The target is the general transcription and DNA repair factor IIH subunit TFB5 from Powellomycetaceae, possibly a single domain of it: MVKARKGTLLECDPAVKQIVQDLDNKKSEAGEKRFILEDLDETHLFIDPCEVEWLQKRLDEILEENTYRFDDVA

The starting binder is a nanobody: QVQLQESGGGLVQPGGSLTLSCAASGYSGRILEMGWFRQAPGKENEGVAAIDWDSGDTTYADSVKGRFTISRDNAKDTVYLRMNSLKPEDTAIYYCASIFLYPRSNIRVHYWGQGTQVTVSS

Co-folded model of the target and the binder:
Amino acid sequence: MVKARKGTLLECDPAVKQIVQDLDNKKSEAGEKRFILEDLDETHLFIDPCEVEWLQKRLDEILEENTYRFDDVA
Amino acid sequence: QVQLQESGGGLVQPGGSLTLSCAASGYSGRILEMGWFRQAPGKENEGVAAIDWDSGDTTYADSVKGRFTISRDNAKDTVYLRMNSLKPEDTAIYYCASIFLYPRSNIRVHYWGQGTQVTVSS
Repeated sequence: MVKARKGTLLECDPAVKQIVQDLDNKKSEAGEKRFILEDLDETHLFIDPCEVEWLQKRLDEILEENTYRFDDVA
Repeated sequence: QVQLQESGGGLVQPGGSLTLSCAASGYSGRILEMGWFRQAPGKENEGVAAIDWDSGDTTYADSVKGRFTISRDNAKDTVYLRMNSLKPEDTAIYYCASIFLYPRSNIRVHYWGQGTQVTVSS
């Protein structure tokens, strides 16, 4: 049976795309399931919708200059 | 979790009207664009209408120009598709679609809903 594969389209610049691919590779190297379903072109990935929230949080953490929980404590 | 809640589909006679709505919720980014595409049985997806969230600029497929109107209510994070002068060839599953920007990573994520059936029977 052929079904349309569920996914969401992620559009990003090539530098961010490389970070996302590195995260996916690390999952594979650890024996976990990949979340990138298709590498479409230089700026587009088709990814597992269940992983979008996790991925956005990880990207946010990677890019956050002042994410430390101590930034609001004396 | 981003959710797109579609409503307003149904059965209508040729020449009739329907209004579809789609509310976005659960996002932490910024809406850039919302719109509609449709898929009729045995056909490829067709973009129908889109609205730029900030400017309100609209685009339409040639097949629906003059009959369909897209609009938005920014306060409710809701897009509407008013469909007039409906024809049997408008019969399709209509999907709400959105593009969200996450500013820190500058990624855009394209979501679409589960779809709502519009049937125009002669």

Residues are numbered sequentially along each chain, not by an antibody scheme. All structures and outcomes here are computed predictions, and none comes from an assay.

The site combines a target strand, T8 through E11, with the loop residue C12 and the helical residues V16, V52, L55, Q56, L59, D60, L63 and E64. The binder approaches it mainly with CDR3. Binder R108 and H110 pair their backbones with target E11 and L9, and H110 also hydrogen-bonds to E11 and, through backbone, to T8. Binder I107 rests among target L10, C12 and L59, and V109 against T8 and V52. Along the helix, binder Y102 meets Q56, S105 meets L59, and R104 lies against D60 and forms a salt bridge with E64. Framework W112 touches target G7 and F46.

The first design, R108G, is disfavored by the calculation relative to the start. The backbone hydrogen bond to target E11 survives, but the arginine side chain that lay against E11 is gone. That loss may contribute, as may the flexibility of glycine, which generally suits a paired strand poorly.

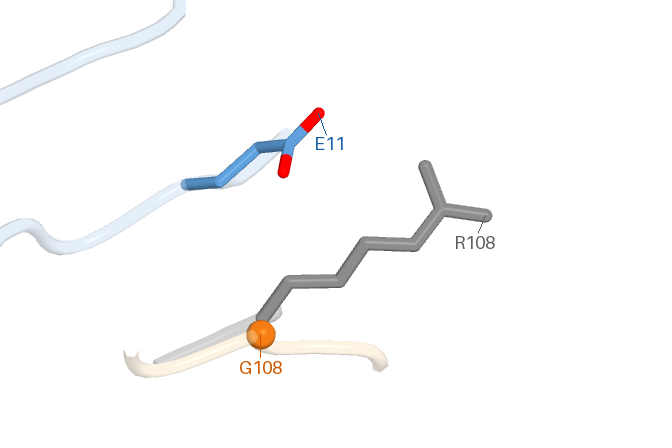
R108G beside target E11, with the old side chain in gray, the new one in orange and target residues in blue. These views use one predicted model apiece and draw its polar contacts as dashes; the description keeps to bonds found in a majority of the models.

S105E/V109I leaves the calculation indifferent. Where serine touched only target L59, glutamate also reaches D60 and L63 and hydrogen-bonds to Q56, but brings its negative charge close to D60. Isoleucine at 109 keeps target T8 and trades V52 for L10. Repulsion may offset the added contacts, and neither edit is carried forward.

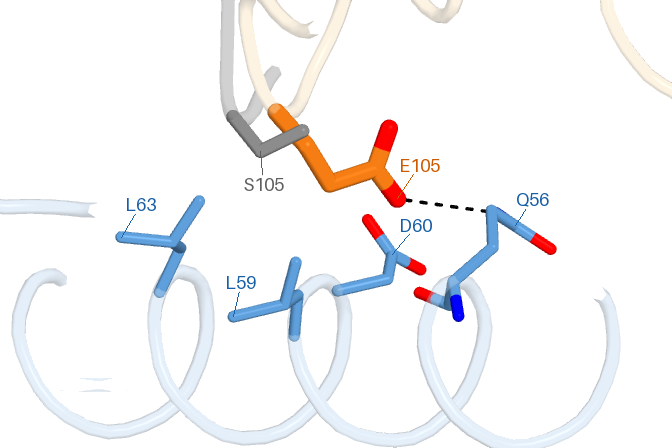
S105E with target Q56, L59, D60 and L63.

The calculation disfavors R108L/H110L. Both leucines preserve the backbone pairing and still lie against target E11 and L9, respectively. However, leucine cannot supply histidine's hydrogen bond to E11, and binder I107 loses touch with target L59. Nonpolar side chains plausibly make poor neighbors for the glutamate, although the cost cannot be divided between the edits.

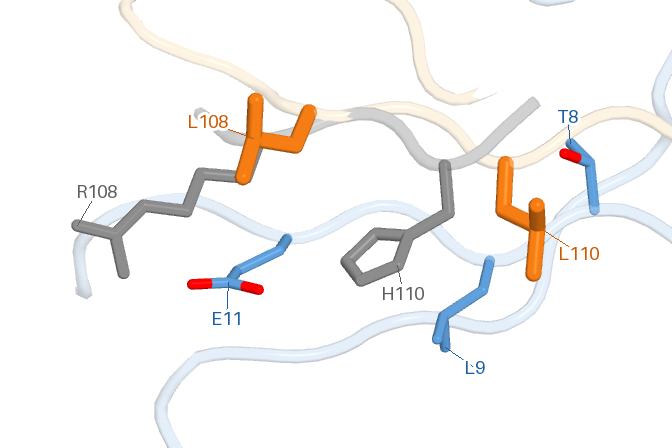
R108L/H110L with target T8, L9 and E11.

Y102I/R108N comes out about even with the starting design, which remains the best design so far. Isoleucine meets target Q56 as tyrosine did, and asparagine keeps only the backbone bond to E11, so side-chain contact there may be dispensable. Elsewhere, binder S105 and I107 let go of target L59, while I107 gains V16, V109 gains L10 and Q1 makes a backbone hydrogen bond with E53.

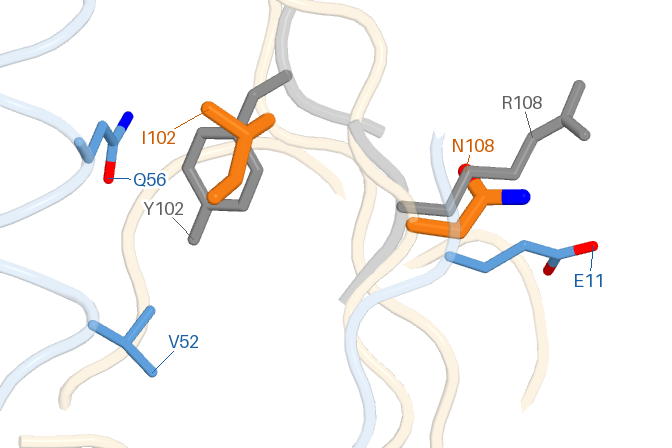
Y102I/R108N with target E11, V52 and Q56.

Y102K/I107V is disfavored. Lysine still touches target Q56, and the shorter valine retains L10 and C12 but not L59. Binder S105 also loses L59, and H110 loses its backbone bond to T8, while R104 and V109 pick up target L63 and L10. Poorer coverage of L59 is a possible cause, but the preceding design lost the same contacts with no net penalty.

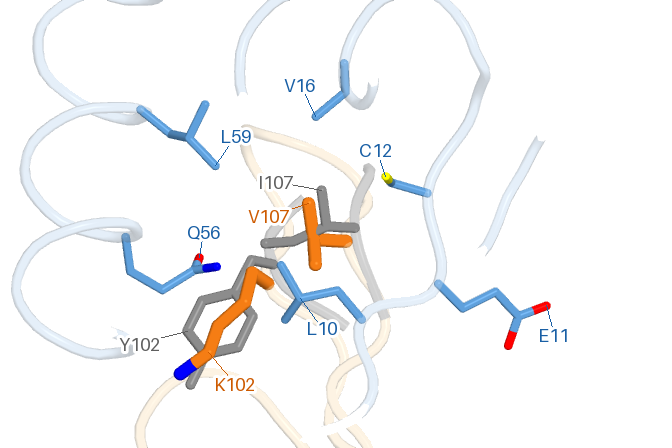
Y102K/I107V with target L10, E11, C12, V16, Q56 and L59.

With two tyrosines, I107Y/H110Y, the calculation again prefers the start. Tyrosine at 107 keeps target L10, C12 and L59 and adds Q56. At 110 it preserves the hydrogen bonds and also leans on E11. The contacts do not explain the decline, though one or both rings may be too bulky to sit comfortably.

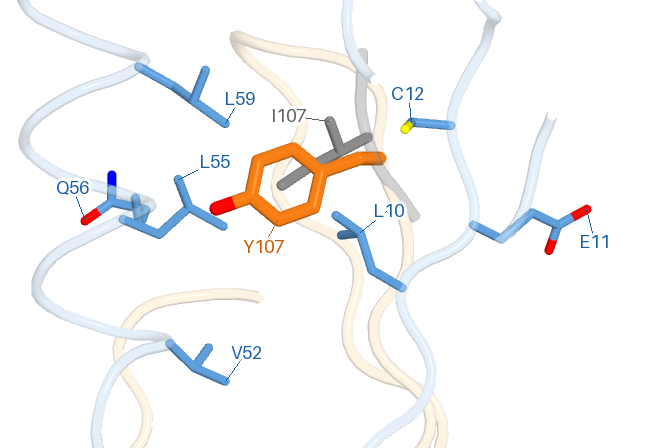
I107Y with target L10, E11, C12, V52, L55, Q56 and L59.

R104Y/I107K is strongly disfavored by the calculation. The binder can no longer be placed reliably, so there are no new contacts to read. Tyrosine cannot reproduce the salt bridge to target E64, and lysine would bring a charge among nonpolar L10, C12 and L59. Burying a charge is usually costly, but neither edit is isolated here.

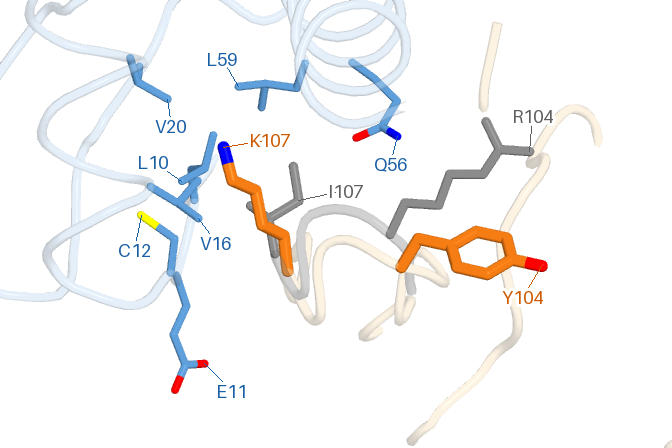
I107K/R104Y laid onto the earlier design's pose, with target L10, E11, C12, V16, V20, Q56 and L59.

I107V/R108K is favored by the calculation and becomes the best design so far. Valine stays on target L10, leaves C12 and L59, and touches Q56. Lysine keeps both the backbone bond and the side-chain contact with E11, as well as the positive charge. Binder R104 now also lies against target E64, and Q1 reaches C50. The pair may let the loop settle a little differently, but these contacts single out neither edit.

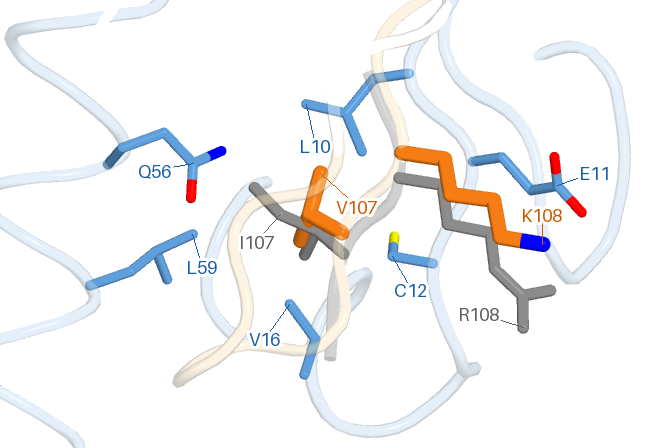
I107V/R108K with target L10, E11, C12, V16, Q56 and L59.

Added to this design, the CDR1 edit G26Y is disfavored. Glycine grazed target E53, whereas tyrosine finds no lasting partner. Binder S28 and Y102 both lose hydrogen bonds to E53. Binder Q1 exchanges target C50 for a backbone bond with E53, and Y95 meets R5. The cost therefore seems indirect, arising from a disturbance of the neighboring contacts.

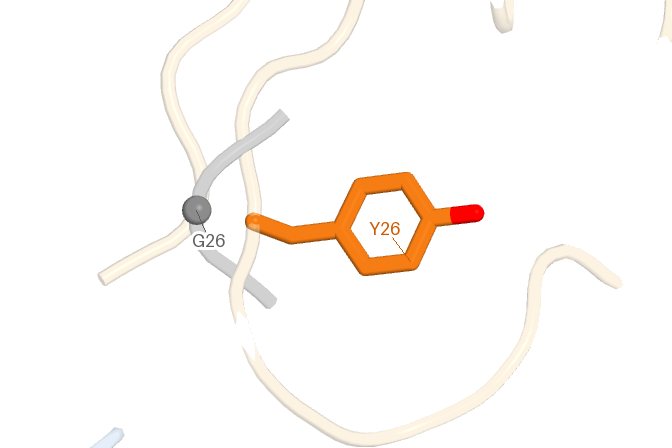
G26Y, with no target residue close enough to be drawn.

The reversion V107I is neither favored nor disfavored. Isoleucine regains target C12 and L59 in place of Q56, while the binder gives up the Q1 contact with C50, the close fit of R104 against E64 and a hydrogen bond from S105 to Q56. Either branched aliphatic residue appears to suit the patch around target L10, and valine stays.

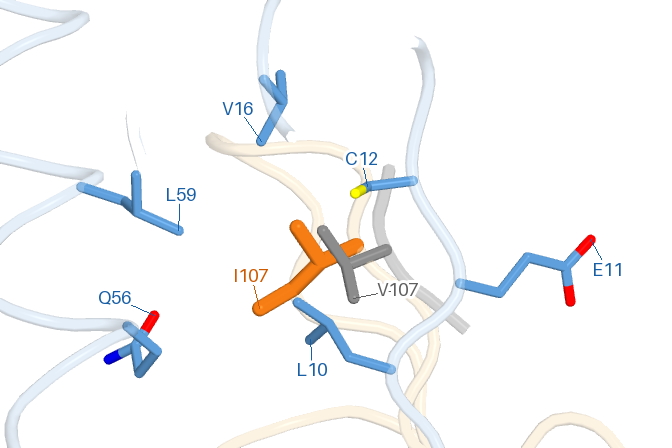
V107I with target L10, E11, C12, V16, Q56 and L59.

Y27F makes no appreciable difference to the calculation. Both rings only brush target E53, which suggests that the hydroxyl of this CDR1 tyrosine does little at the interface. The edit is not retained.

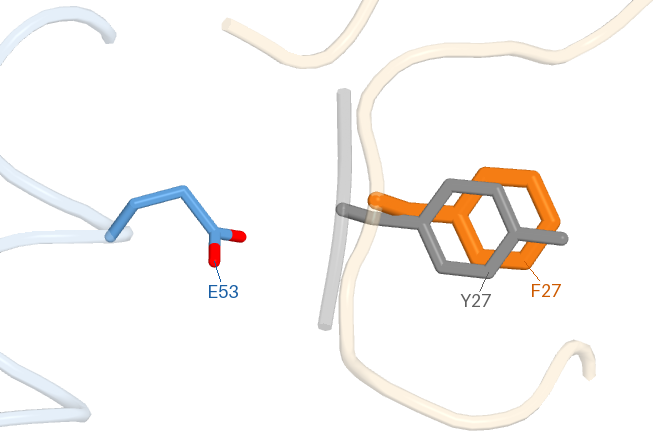
Y27F beside target E53.

The calculation disfavors H110V. Valine maintains the backbone bonds to target T8 and L9 and still rests on L9, but the hydrogen bond to E11 disappears. Because this edit stands alone, it points to that polar contact as useful, in agreement with the earlier leucine design. Tyrosine kept the bond in a design that also declined, so the bond alone is no guarantee.

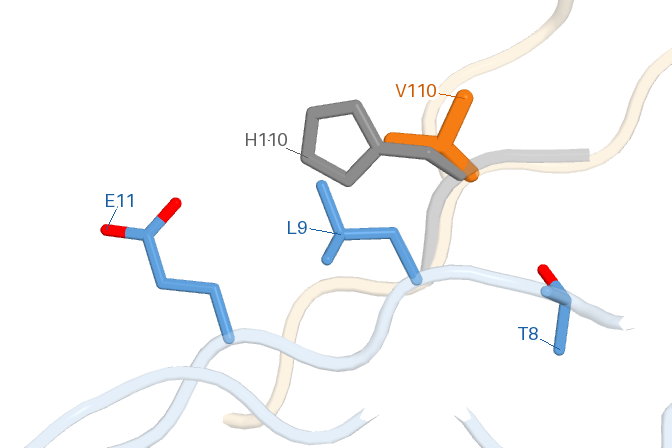
H110V with target T8, L9 and E11.

R104N is level with the best design so far and is set aside. Arginine spanned target D60 and E64 and formed a salt bridge with the latter, while the shorter asparagine stays at D60 and hydrogen-bonds to it. One polar interaction can apparently stand in for another here. This also suggests that the missing salt bridge is not enough to explain the large decline with R104Y/I107K.

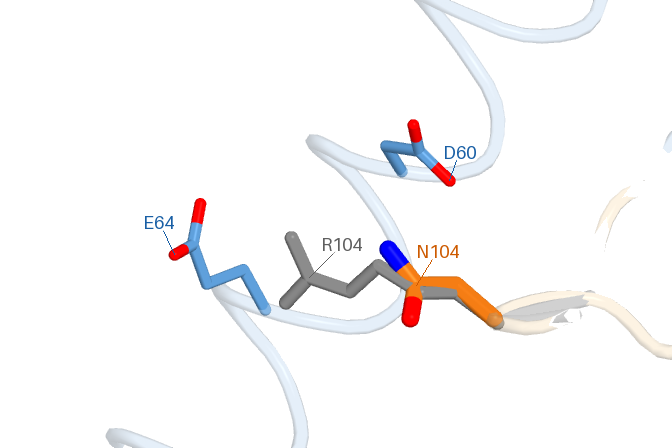
R104N with target D60 and E64.

S28V, in CDR1, is disfavored by the calculation. Serine made backbone and side-chain hydrogen bonds with target E53, and valine makes neither, merely skimming Q56. Binder Y102 also loses its bond to E53, and Q1 and V107 part from target C50 and Q56. As with G26Y, the decline may reflect polar contacts at E53 being lost without adequate replacement.

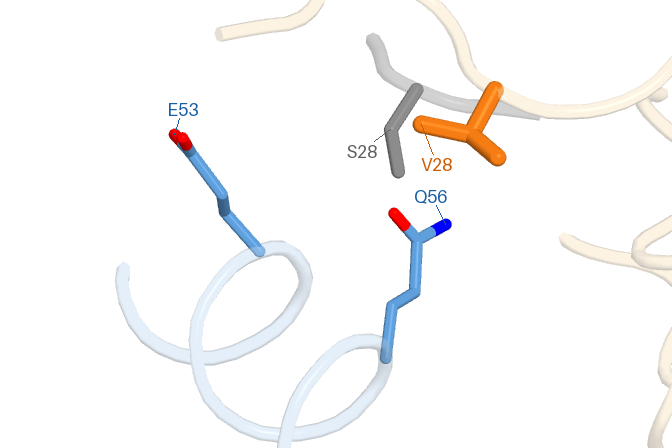
S28V with target E53 and Q56.

The CDR2 edit S55D leaves the outcome essentially unchanged. Neither serine nor aspartate has a persistent contact with the target, so the new charge probably faces solvent. Serine is kept.

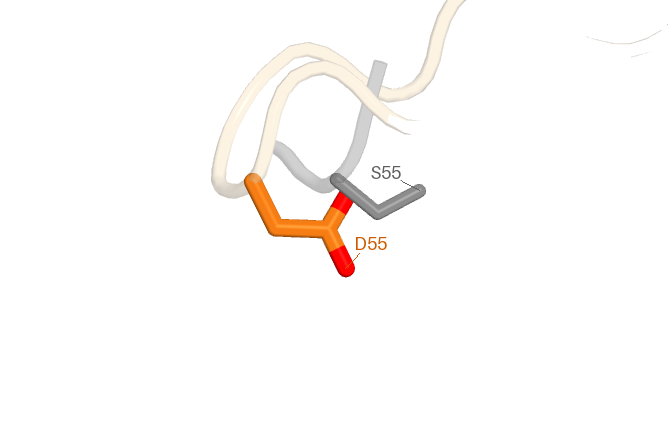
S55D, with no target residue close enough to be drawn.

For P103E/K108R the calculation shows no clear preference, and neither edit is adopted. Position 103 stays clear of the target as proline or glutamate, and arginine at 108 engages target E11 just as lysine does. Undoing either half of I107V/R108K has now had little effect, although this reversion comes with a second edit, so the earlier gain still cannot be assigned to one residue.

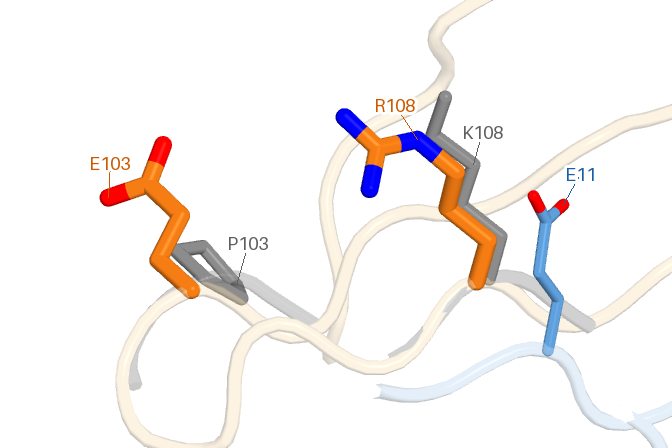
P103E/K108R, with target E11 drawn.

The calculation favors Y102W, which becomes the best design so far. Tyrosine lay against target V52, E53 and Q56 and hydrogen-bonded to E53. Tryptophan leaves E53, keeps V52 and Q56, and extends over L55 and L59. The pose shifts: binder V109 gains target L10, the hydrogen bonds from S28 to E53 and S105 to Q56 are lost, and Q1 leaves C50. The larger indole probably covers enough nonpolar helix surface to outweigh these losses, a reach that neither isoleucine nor lysine showed at this position.

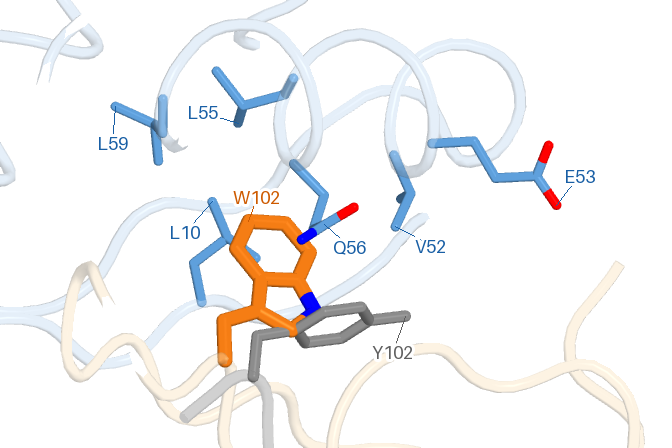
Y102W with target L10, V52, E53, L55, Q56 and L59.

On the tryptophan background, G26L/N106A is neither favored nor disfavored, and it is not kept. Position 26 has no stable target contact before or after, and alanine at 106 only brushes target E11, as asparagine did. Leucine may be tolerated where tyrosine was not because the S28 and Y102 hydrogen bonds to E53 are already gone.

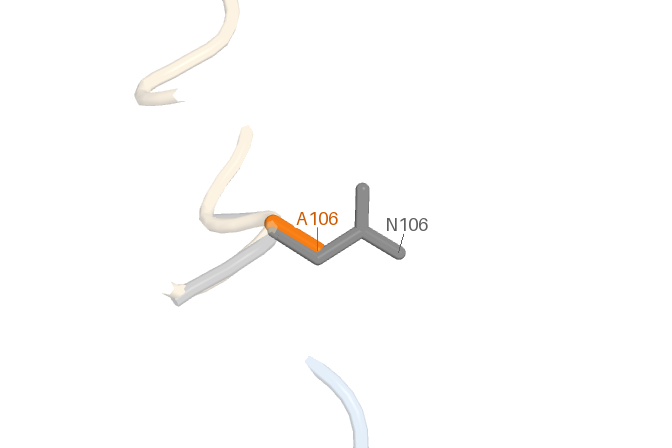
N106A, with no target residue close enough to be drawn.

The best design overall carries Y102W/I107V/R108K: QVQLQESGGGLVQPGGSLTLSCAASGYSGRILEMGWFRQAPGKENEGVAAIDWDSGDTTYADSVKGRFTISRDNAKDTVYLRMNSLKPEDTAIYYCASIFLWPRSNVKVHYWGQGTQVTVSS

The calculation strongly favors it over the start, although its predicted interface is only moderately certain.

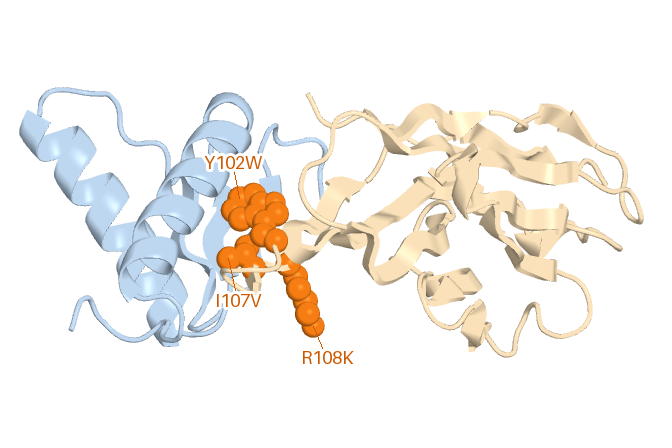
The whole final complex, with the target in pale blue, the binder in pale orange and the side chains that differ from the start as orange spheres.

For this target, the predictions favor a CDR3 that pairs with the strand while covering the nonpolar surface beside it. Binder positions 108 and 110 hold the backbone bonds to target E11 and L9, with Y111 resting on T8. Lysine or arginine suits 108, and histidine, which also hydrogen-bonds to E11, is the preferred residue at 110 among those tried. Position 102 does best with tryptophan, spread over target V52, L55, Q56 and L59. Position 107 suits valine or isoleucine against L10 and C12, with V109 also on L10 and S105 on L59. At 104, a polar side chain that can engage target D60 or E64 appears sufficient, whether arginine or asparagine.

The predictions argue against glycine at 108 and aliphatic residues at 110. Lysine at 102 or 107 and tyrosine at 104, 107 or 110 also warrant caution, though each appears only in a disfavored pair of edits. CDR1 edits that break the hydrogen bonds to target E53 without offering a replacement are disfavored, while the changes tried at binder positions 27, 55, 103 and 106 bring no predicted benefit.